Designing a minibinder for Meloidogyne glycine cleavage system H protein

How can a pair of helices grip a surface where greasy and charged side chains lie side by side? That is the problem posed by this site on the glycine cleavage system H protein of Meloidogyne, whose strands and loops present valines, alanines and a tyrosine among acidic residues and a lysine. The structures and binding changes described here are all computed, and none is measured in the lab.

Target sequence: MFRSIRALNATICPTLNSNWTLQRIAQNERNCFRQFSFTSKVEDRYYTKKHEWIELEKHVKGEIGTVGITDFAQQSLGDVVYVELPEVGTKLAKDDTAGAIESVKAASDLYSPMTGEVVELNAEVQDKPQLVNKSCFEKGWLYKLKIVDPSELSQLMDEKTYEEYEASESNS

Starting binder, 63 residues: SIRETIREIQELIYFIILSMERARAEMEAAGRSYAEQHALRMRVREELRPHRQRLAMLEAMLQ

Here is the predicted structure of the unmutated complex.
């Protein structure tokens, strides 16, 4: 009877290992189904020497990017108490002062990473400034910028370059 | 103690920042310009500078 202890031995055999065979078939079917699944939105993060970031997907004129500060910046600031953000509709040139962050330890001005127009503010961060510390890349974003000149991205650092920059700055 | 002094300075700085935000919000509600509100923040930042410097010095002493 195939439901006996001998059936357990047959299950261990490589060609009739039902768990292994089903796993291989399921992996092949997942690959086929991936052709019909949604592609994940892929955003690239670019960094400034002032420890700010912008996330973009398409890298084209008129795209809306999300702006925030890095983990290094929020750690250096300590507990954030107050965030001043630009008004919606404000037009900023690259490196213009965009706002400020006040913490117990320090104050830091915000500088626009790219030329663009402010289209959205993070009201949650204005209400709960500690989100900048707790979730600087996710819930702690600051504002959204409609970019004017995508060629400015060549002046920003990708994640690898920023990590090297951050390390060299810390190692005085 | 140094730790008690650090806590007292932190609390002072925190209170000053929150008092500034309250004052700024009152200015906005009264129709004061953004430039006037920004000037308040700049003045408070300068007033906080020595407290922040003292805090940093005391924290370094605990290293």
């Amino acid at each position: 009877m195939f439901r006996s202890i001998r059936a357990l031995n047959a299950t261990i055999c490589p060609t009739l290992n039902s768990n292994w065979t089903l796993q291989r078939i399921a992996q092949n079917e997942r690959n086929c189904f991936r052709q019909f699944s949604f592609t994940s939105k892929v955003e690239d993060r670019y960094y400034t020497k002032k420890h700010e970031w912008i996330e973009l997907e398409k890298h084209v004129k008129g795209e809306i990017g999300t702006v925030g500060i890095t983990d290094f910046a929020q750690q250096s600031l300590g507990d954030v108490v107050y965030v001043e953000l630009p008004e919606v509709g404000t037009k900023l040139a690259k490196d213009d002062t965009a706002g400020a962050i006040e913490s117990v330890k320090a104050a830091s001005d915000l500088y626009s990473p790219m030329t663009g127009e402010v289209v959205e503010l993070n009201a949650e961060v204005q209400d709960k400034p500690q989100l900048v510390n707790k979730s600087c890349f996710e819930k702690g974003w600051l504002y959204k910028l409609k970019i004017v000149d995508p060629s400015e991205l060549s002046q920003l650092m990708d994640e690898k370059t920023y990590e090297e920059y951050e390390a060299s700055e810390s190692n005085s | 103690s140094i730790r008690e002094t650090i806590r007292e300075i932190q609390e002072l700085i925190y209170f000053i920042i929150l008092s500034m935000e309250r004052a700024r919000a009152e200015m906005e509600a009264a129709g004061r310009s953004y430039a006037e509100q920004h000037a308040l923040r700049m003045r408070v930042r300068e007033e906080l500078r020595p407290h922040r410097q003292r805090l940093a010095m005391l924290e370094a002493m605990l290293q």

Each trial makes one swap in the binder and is compared with the best design so far, initially the starting one. A swap is carried forward only if predicted binding improves.

Binder Leu55, on helix 2, only grazes target Val104. Does changing leucine 55 to phenylalanine leave predicted binding unchanged? Yes, it stays about the same. The ring finds no lasting contact, although the binder shifts and its Arg41 comes to rest against target Ala100. Extra bulk at this edge of the interface seems to add little.

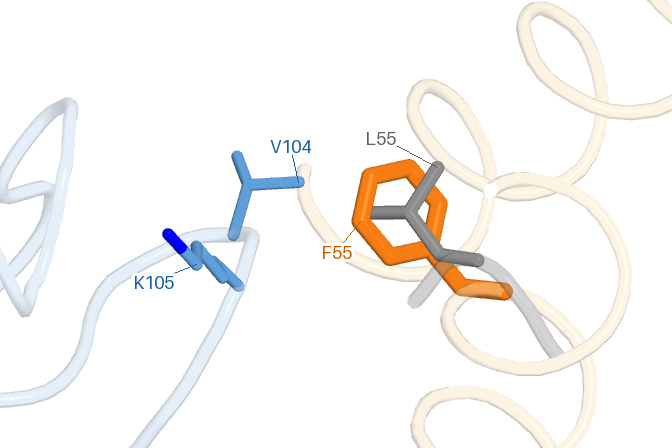
Leucine 55 to phenylalanine, with the old side chain in gray, the new one in orange and target Val104 and Lys105 in blue. Dashes in these pictures mark polar contacts in a single prediction; only those that persist from model to model count as bonds in the text.

On helix 1, binder Glu21 lies against target Tyr82 and hydrogen-bonds to it. Is glutamate 21 to glycine expected to increase affinity? Yes, an increase is expected, and the swap is kept. Glycine hardly reaches Tyr82, but binder Ile17 now meets that ring, and binder Arg41 meets target Ala100. Removing an acidic side chain near an acidic surface may let the helices settle more comfortably.

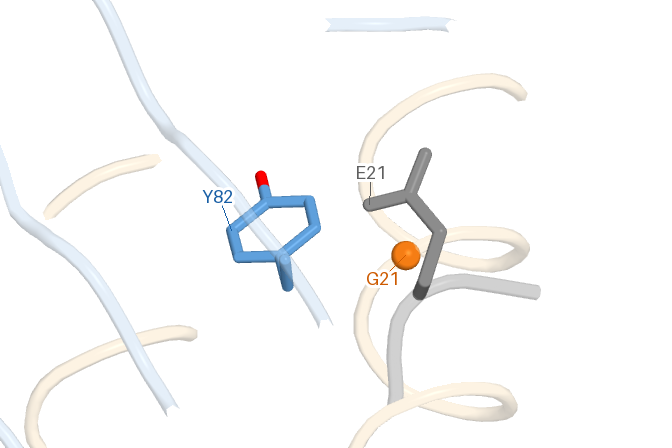
Glutamate 21 to glycine, beside target Tyr82.

Binder Met20, on helix 1, also rests on target Tyr82. Would methionine 20 to histidine disrupt binding? Yes, weaker binding is predicted. Histidine holds no steady contact, and the binder shifts. Its Gly21 backbone gains a hydrogen bond to Tyr82 and its Glu28 touches target Glu87, but its Arg24 loses a hydrogen bond to Tyr82 and its Arg41 stops packing against target Glu84. A flexible, nonpolar chain probably fits the tyrosine better.

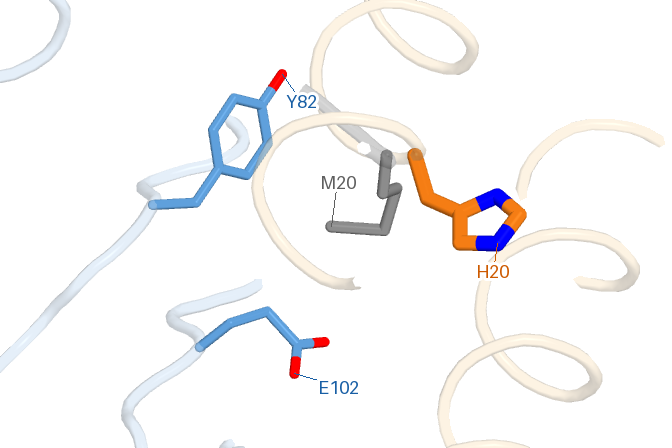
Methionine 20 to histidine, with target Tyr82 and Glu102.

From helix 2, binder Arg45 forms salt bridges with target Glu102 and Asp109 and leans on Ala107. Is arginine 45 to tyrosine a favorable change? No, it is predicted to be highly unfavorable. The binder can no longer be placed reliably, so its new contacts are unknown. The likely cause is that a neutral ring cannot replace a positive charge between acidic side chains.

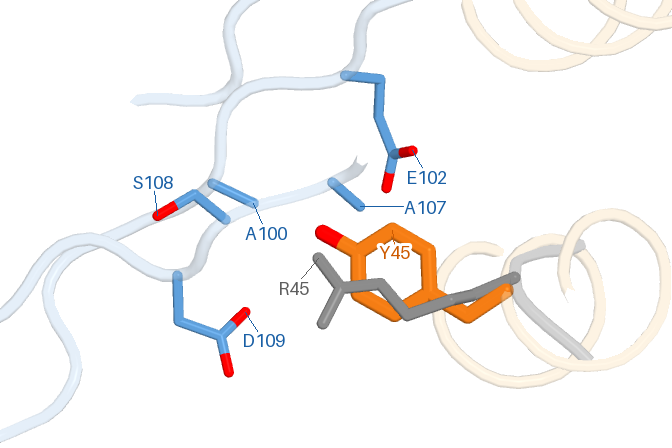
Arginine 45 to tyrosine, with the variant laid onto the earlier design's pose near target Glu102, Ala107 and Asp109.

Binder Leu55 still makes its glancing contact with target Val104. Does leucine 55 to glycine leave modelled binding unchanged? Yes, essentially unchanged. Glycine has no stable contact with the target. Since neither enlarging nor removing this side chain matters much, it probably contributes little to the interface.

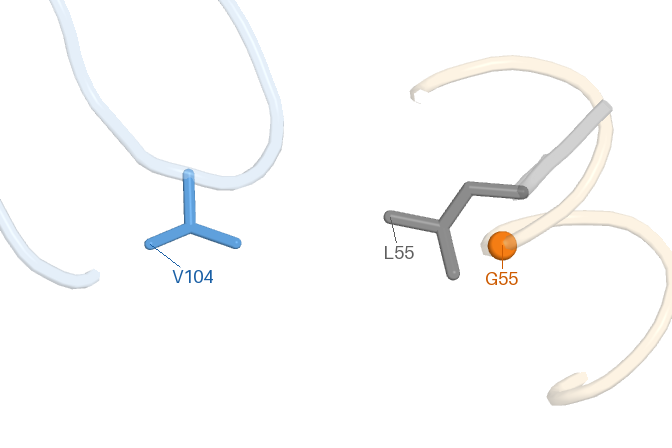
Leucine 55 to glycine, near target Val104.

Binder Arg52, on helix 2, pairs with target Glu102, hydrogen-bonds to the backbone of Ser103 and Ala106, and lies along Lys105 and Ala106. Is arginine 52 to phenylalanine expected to raise affinity? No, a decrease is expected. The ring still covers Lys105 and Ala106, and binder Leu55 now touches Lys105, but the salt bridge and hydrogen bonds are gone. Packing alone apparently cannot make up for them.

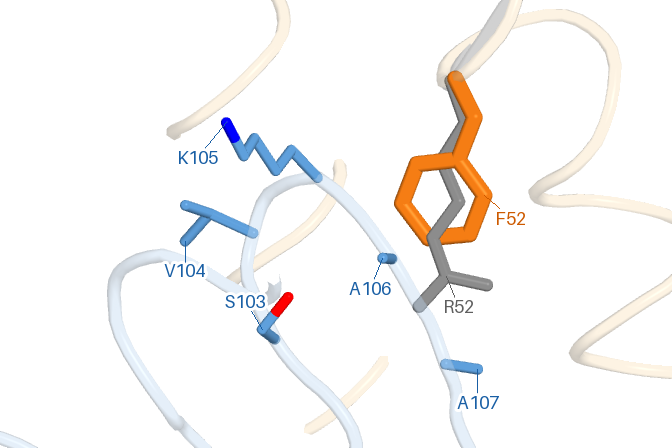
Arginine 52 to phenylalanine, with the old binder laid onto the new pose beside target Ser103, Lys105 and Ala106.

Would methionine 20 to asparagine, replacing a binder side chain that sits on target Tyr82, disrupt binding? Yes, computed binding weakens. Asparagine finds no steady partner. The contacts gained and lost with histidine are gained and lost again, and binder Ile17 also leaves Tyr82. The shared pattern suggests that methionine's nonpolar reach helps hold its neighbors in place.

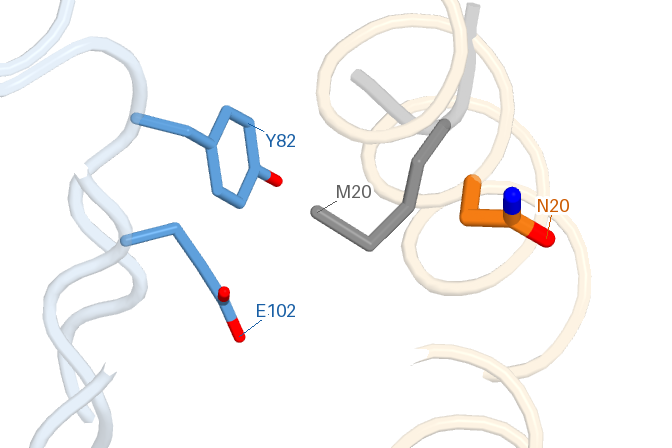
Methionine 20 to asparagine, with target Tyr82 and Glu102.

Binder Arg24, on helix 1, hydrogen-bonds to target Tyr82. Could arginine 24 to tyrosine be favorable for binding? No, the prediction is unfavorable. The new ring rests against Tyr82 without the hydrogen bond, and binder Ile17 loses its contact with that residue. A long, positive hydrogen-bond donor may be better suited to a spot so near target Glu84.

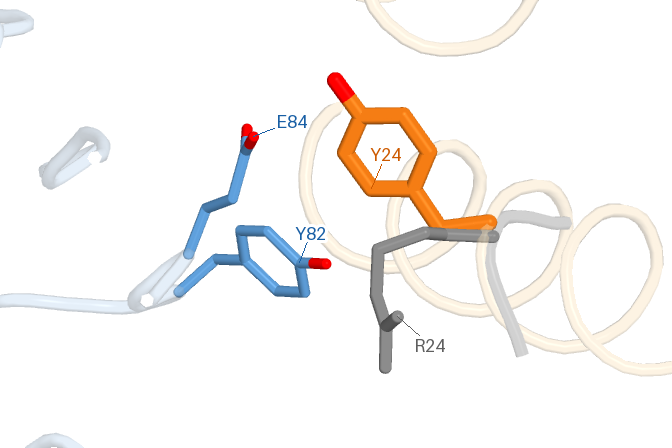
Arginine 24 to tyrosine, beside target Tyr82 and Glu84.

Binder Ile13, on helix 1, nestles against Val104 in a target loop. Does isoleucine 13 to phenylalanine leave binding as it is? No, predicted binding falls steeply. Phenylalanine still touches Val104, while binder Met20 gains contact with target Glu102 and binder Arg41 stops packing against target Glu84. These changes do not readily explain so large a drop, though the ring may be too bulky for a close fit.

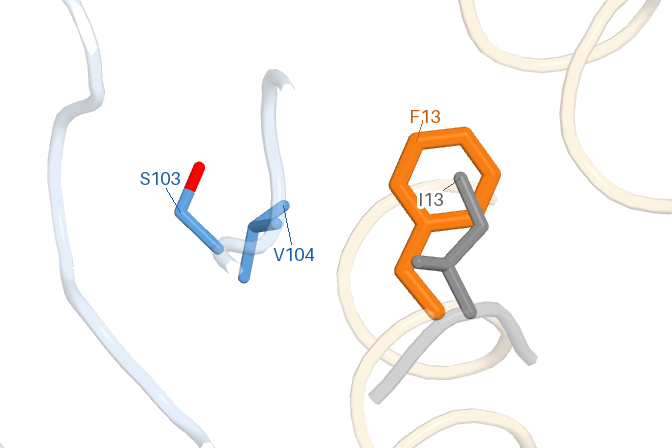
Isoleucine 13 to phenylalanine, with target Ser103 and Val104.

Binder Arg41, on helix 2, lies against target Glu84 and Ala100 and forms salt bridges with Glu84 and Asp109. Is arginine 41 to methionine expected to increase affinity? Yes, a large increase is expected, and Met41 joins Gly21 in the best design so far. Methionine keeps the packing without the salt bridges, and binder His38 gains a hydrogen bond to Glu84. A nonpolar chain may suit the surface around Ala100 better, while the histidine supplies a polar partner for the acid.

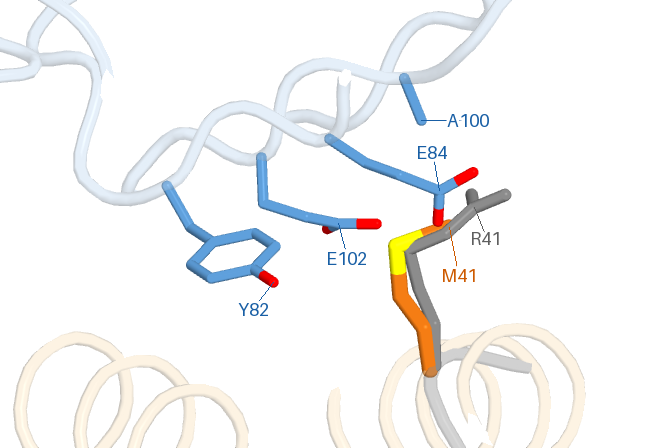
Arginine 41 to methionine, with the old binder laid onto the new pose near target Tyr82, Glu84 and Ala100.

From helix 1, binder Ile17 presses on the target's strands at Val81 and Glu102. Would isoleucine 17 to serine disrupt binding? Yes, severe disruption is predicted. No trustworthy arrangement of the complex emerges. Small, polar serine probably leaves a gap where isoleucine covers the valine and the carbon stem of the glutamate.

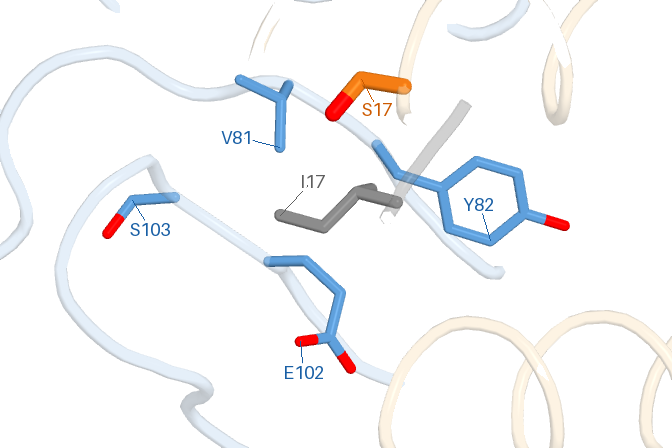
Isoleucine 17 to serine, among target Val81, Tyr82, Glu102 and Ser103.

Binder Arg45 still bridges target Glu102 and Asp109 and touches Ala107. Is arginine 45 to proline a favorable swap? No, predicted binding is far poorer. As with tyrosine, the binder's position becomes uncertain. Loss of the salt bridges is the likely common cause, and proline may also distort helix 2 because it lacks a backbone hydrogen-bond donor.

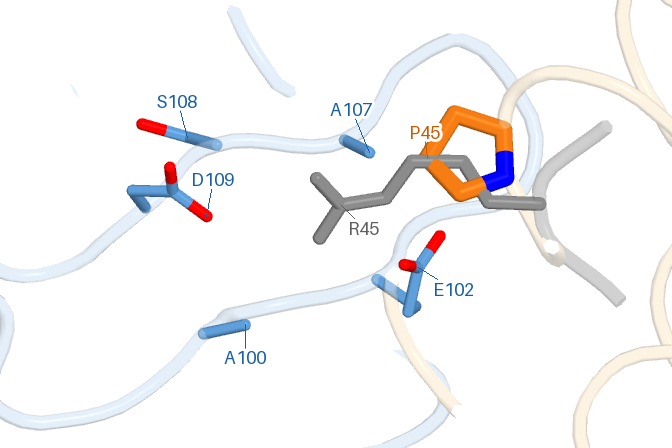
Arginine 45 to proline, near target Glu102, Ala107 and Asp109.

Does isoleucine 17 to leucine, which moves a branch in the binder side chain touching target Val81 and Glu102, leave binding unchanged? No, predicted binding goes up, and Leu17 is carried forward with Gly21 and Met41. Leucine keeps both contacts and also reaches target Ser103, although binder Tyr34 loses its hydrogen bond to target Glu84. The two side chains are the same size, so the gain probably comes from shape.

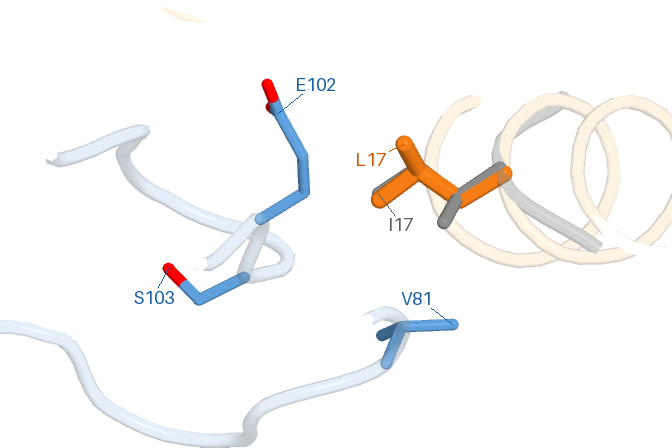
Isoleucine 17 to leucine, with the old binder laid onto the new pose beside target Val81, Glu102 and Ser103.

Binder Arg7, early in helix 1, has no consistent contact with the target. Is arginine 7 to isoleucine expected to improve affinity? No, little change is expected. Isoleucine finds no lasting partner either, which suggests that this position lies outside the working interface.

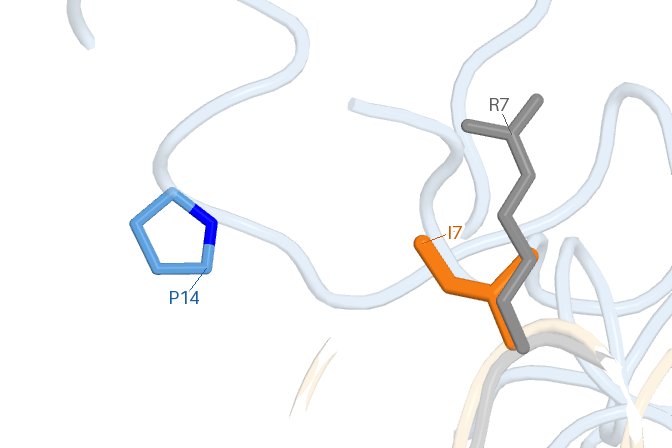
Arginine 7 to isoleucine, with target Pro14.

Binder Leu17 now touches target Val81, Glu102 and Ser103. Would leucine 17 to phenylalanine disturb binding? Yes, modelled binding declines. The ring keeps Val81 and Glu102 but trades Ser103 for Tyr82, and binder Leu18 comes away from Val81. Taken with serine and isoleucine, this points to a space that suits a medium-sized nonpolar side chain.

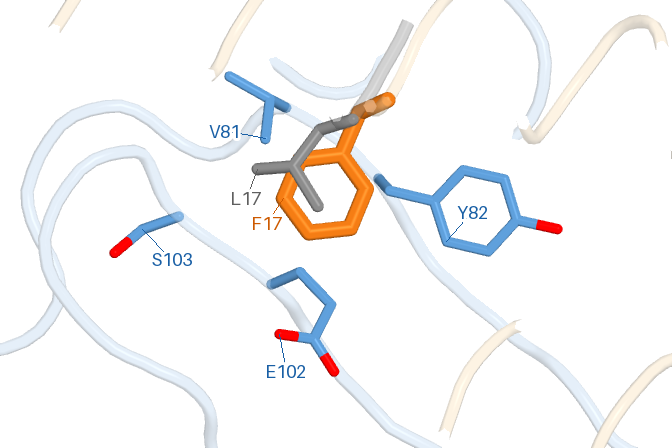
Leucine 17 to phenylalanine, among target Val81, Tyr82, Glu102 and Ser103.

Binder Gln10, on helix 1, leans against target Val104. Would you call glutamine 10 to isoleucine favorable? It is predicted to be neutral, neither helpful nor harmful, so glutamine stays. Isoleucine touches the same valine. The carbons of either side chain seem sufficient for this contact.

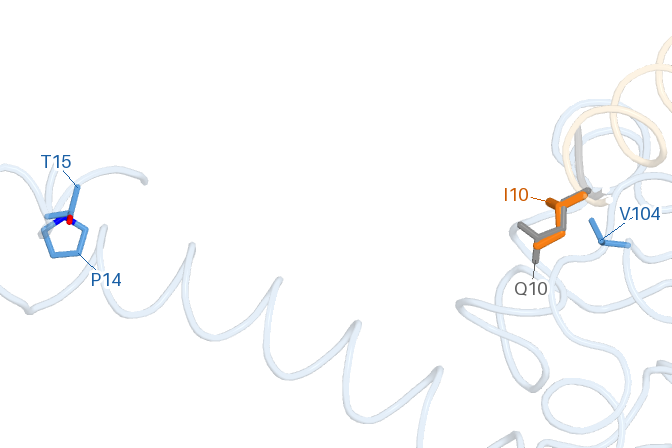
Glutamine 10 to isoleucine, with target Pro14, Thr15 and Val104.

One helical turn along, binder Ile13 also sits against target Val104. Does isoleucine 13 to tyrosine leave binding unchanged? No, computed binding drops sharply. The complex is too uncertain for its contacts to be read. With phenylalanine also faring badly, the simplest inference is that an aromatic ring does not fit well between the helix and this loop.

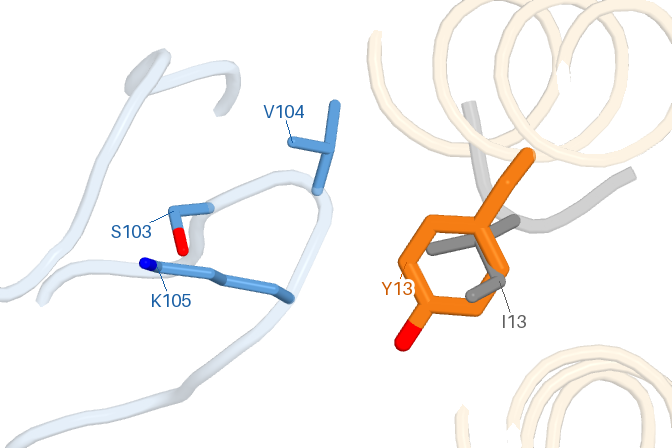
Isoleucine 13 to tyrosine, beside target Ser103, Val104 and Lys105.

Binder Glu11, on helix 1, has no regular partner on the target. Is glutamate 11 to leucine expected to strengthen binding? No, it is expected to stay about the same. Leucine likewise makes no persistent contact, so neither charge nor greasiness appears to matter much here.

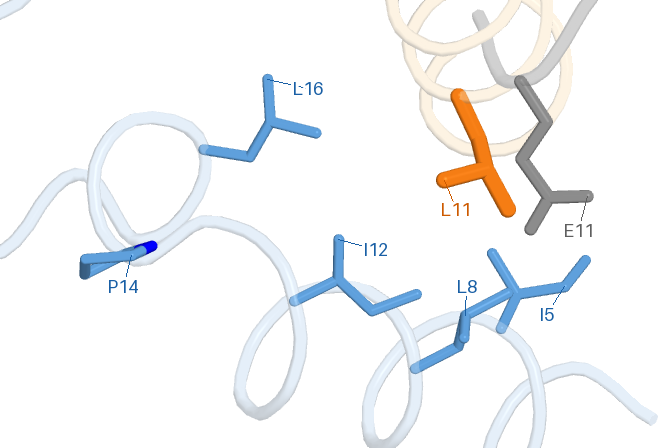
Glutamate 11 to leucine, with target Ile5, Leu8, Ile12, Pro14 and Leu16.

Binder Met20 continues to rest on target Tyr82. Would methionine 20 to arginine disrupt binding? Yes, a large loss is predicted. Arginine leaves the tyrosine for a salt bridge with target Glu102, and the binder moves. Its Tyr34 gains a hydrogen bond to target Glu84, and its Arg52 gains one to the backbone of target Val104. However, binder Leu17, Leu18 and Arg24 lose their packing against target Glu102, Val81 and Glu84, respectively. As with histidine and asparagine, new polar contacts apparently cannot repay the lost packing.

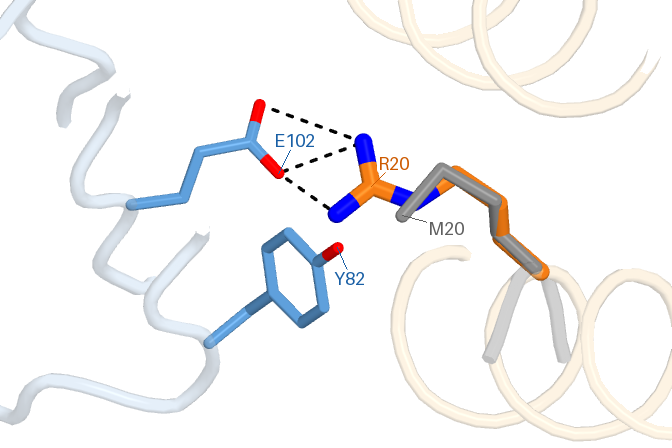
Methionine 20 to arginine, with the old binder laid onto the new pose near target Tyr82 and Glu102.

The best design overall combines glutamate 21 to glycine, arginine 41 to methionine and isoleucine 17 to leucine. It is predicted to bind far better than the starting design, and its interface is modelled with confidence.

Its sequence: SIRETIREIQELIYFILLSMGRARAEMEAAGRSYAEQHALMMRVREELRPHRQRLAMLEAMLQ

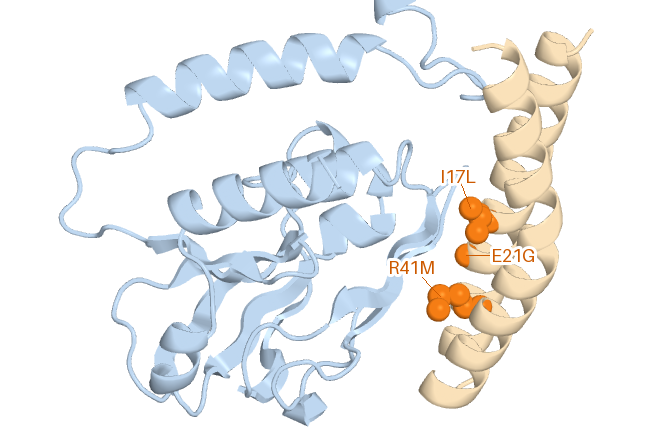
The whole final complex, with the target in pale blue, the binder in pale orange and the side chains that differ from the start as orange spheres.

What, then, does this target want from a binder? Along helix 1, the predictions favor nonpolar side chains of well-matched size: isoleucine at 13 against target Val104, leucine at 17 across target Val81, Glu102 and Ser103, and methionine at 20 on target Tyr82. Binder Tyr14 and Leu18 add packing around Val81, though neither is varied here. Beside Tyr82, glycine is preferred to glutamate at binder position 21, and hydrogen-bonding arginine to tyrosine at 24.

Along helix 2, the predictions favor positive charge in particular places. Binder Arg45 pairs with target Glu102 and Asp109, and binder Arg52 holds Glu102 and the nearby target backbone. Position 41 does much better with methionine, which lies over target Tyr82, Glu84 and Ala100 while binder Arg24 and His38 provide polar partners for Glu84. The swaps tried at binder positions 7, 10, 11 and 55 make little difference. The predictions argue against aromatic rings at 13, a small polar or bulky aromatic residue at 17, polar or charged residues at 20, and giving up the arginines at 24, 52 and especially 45.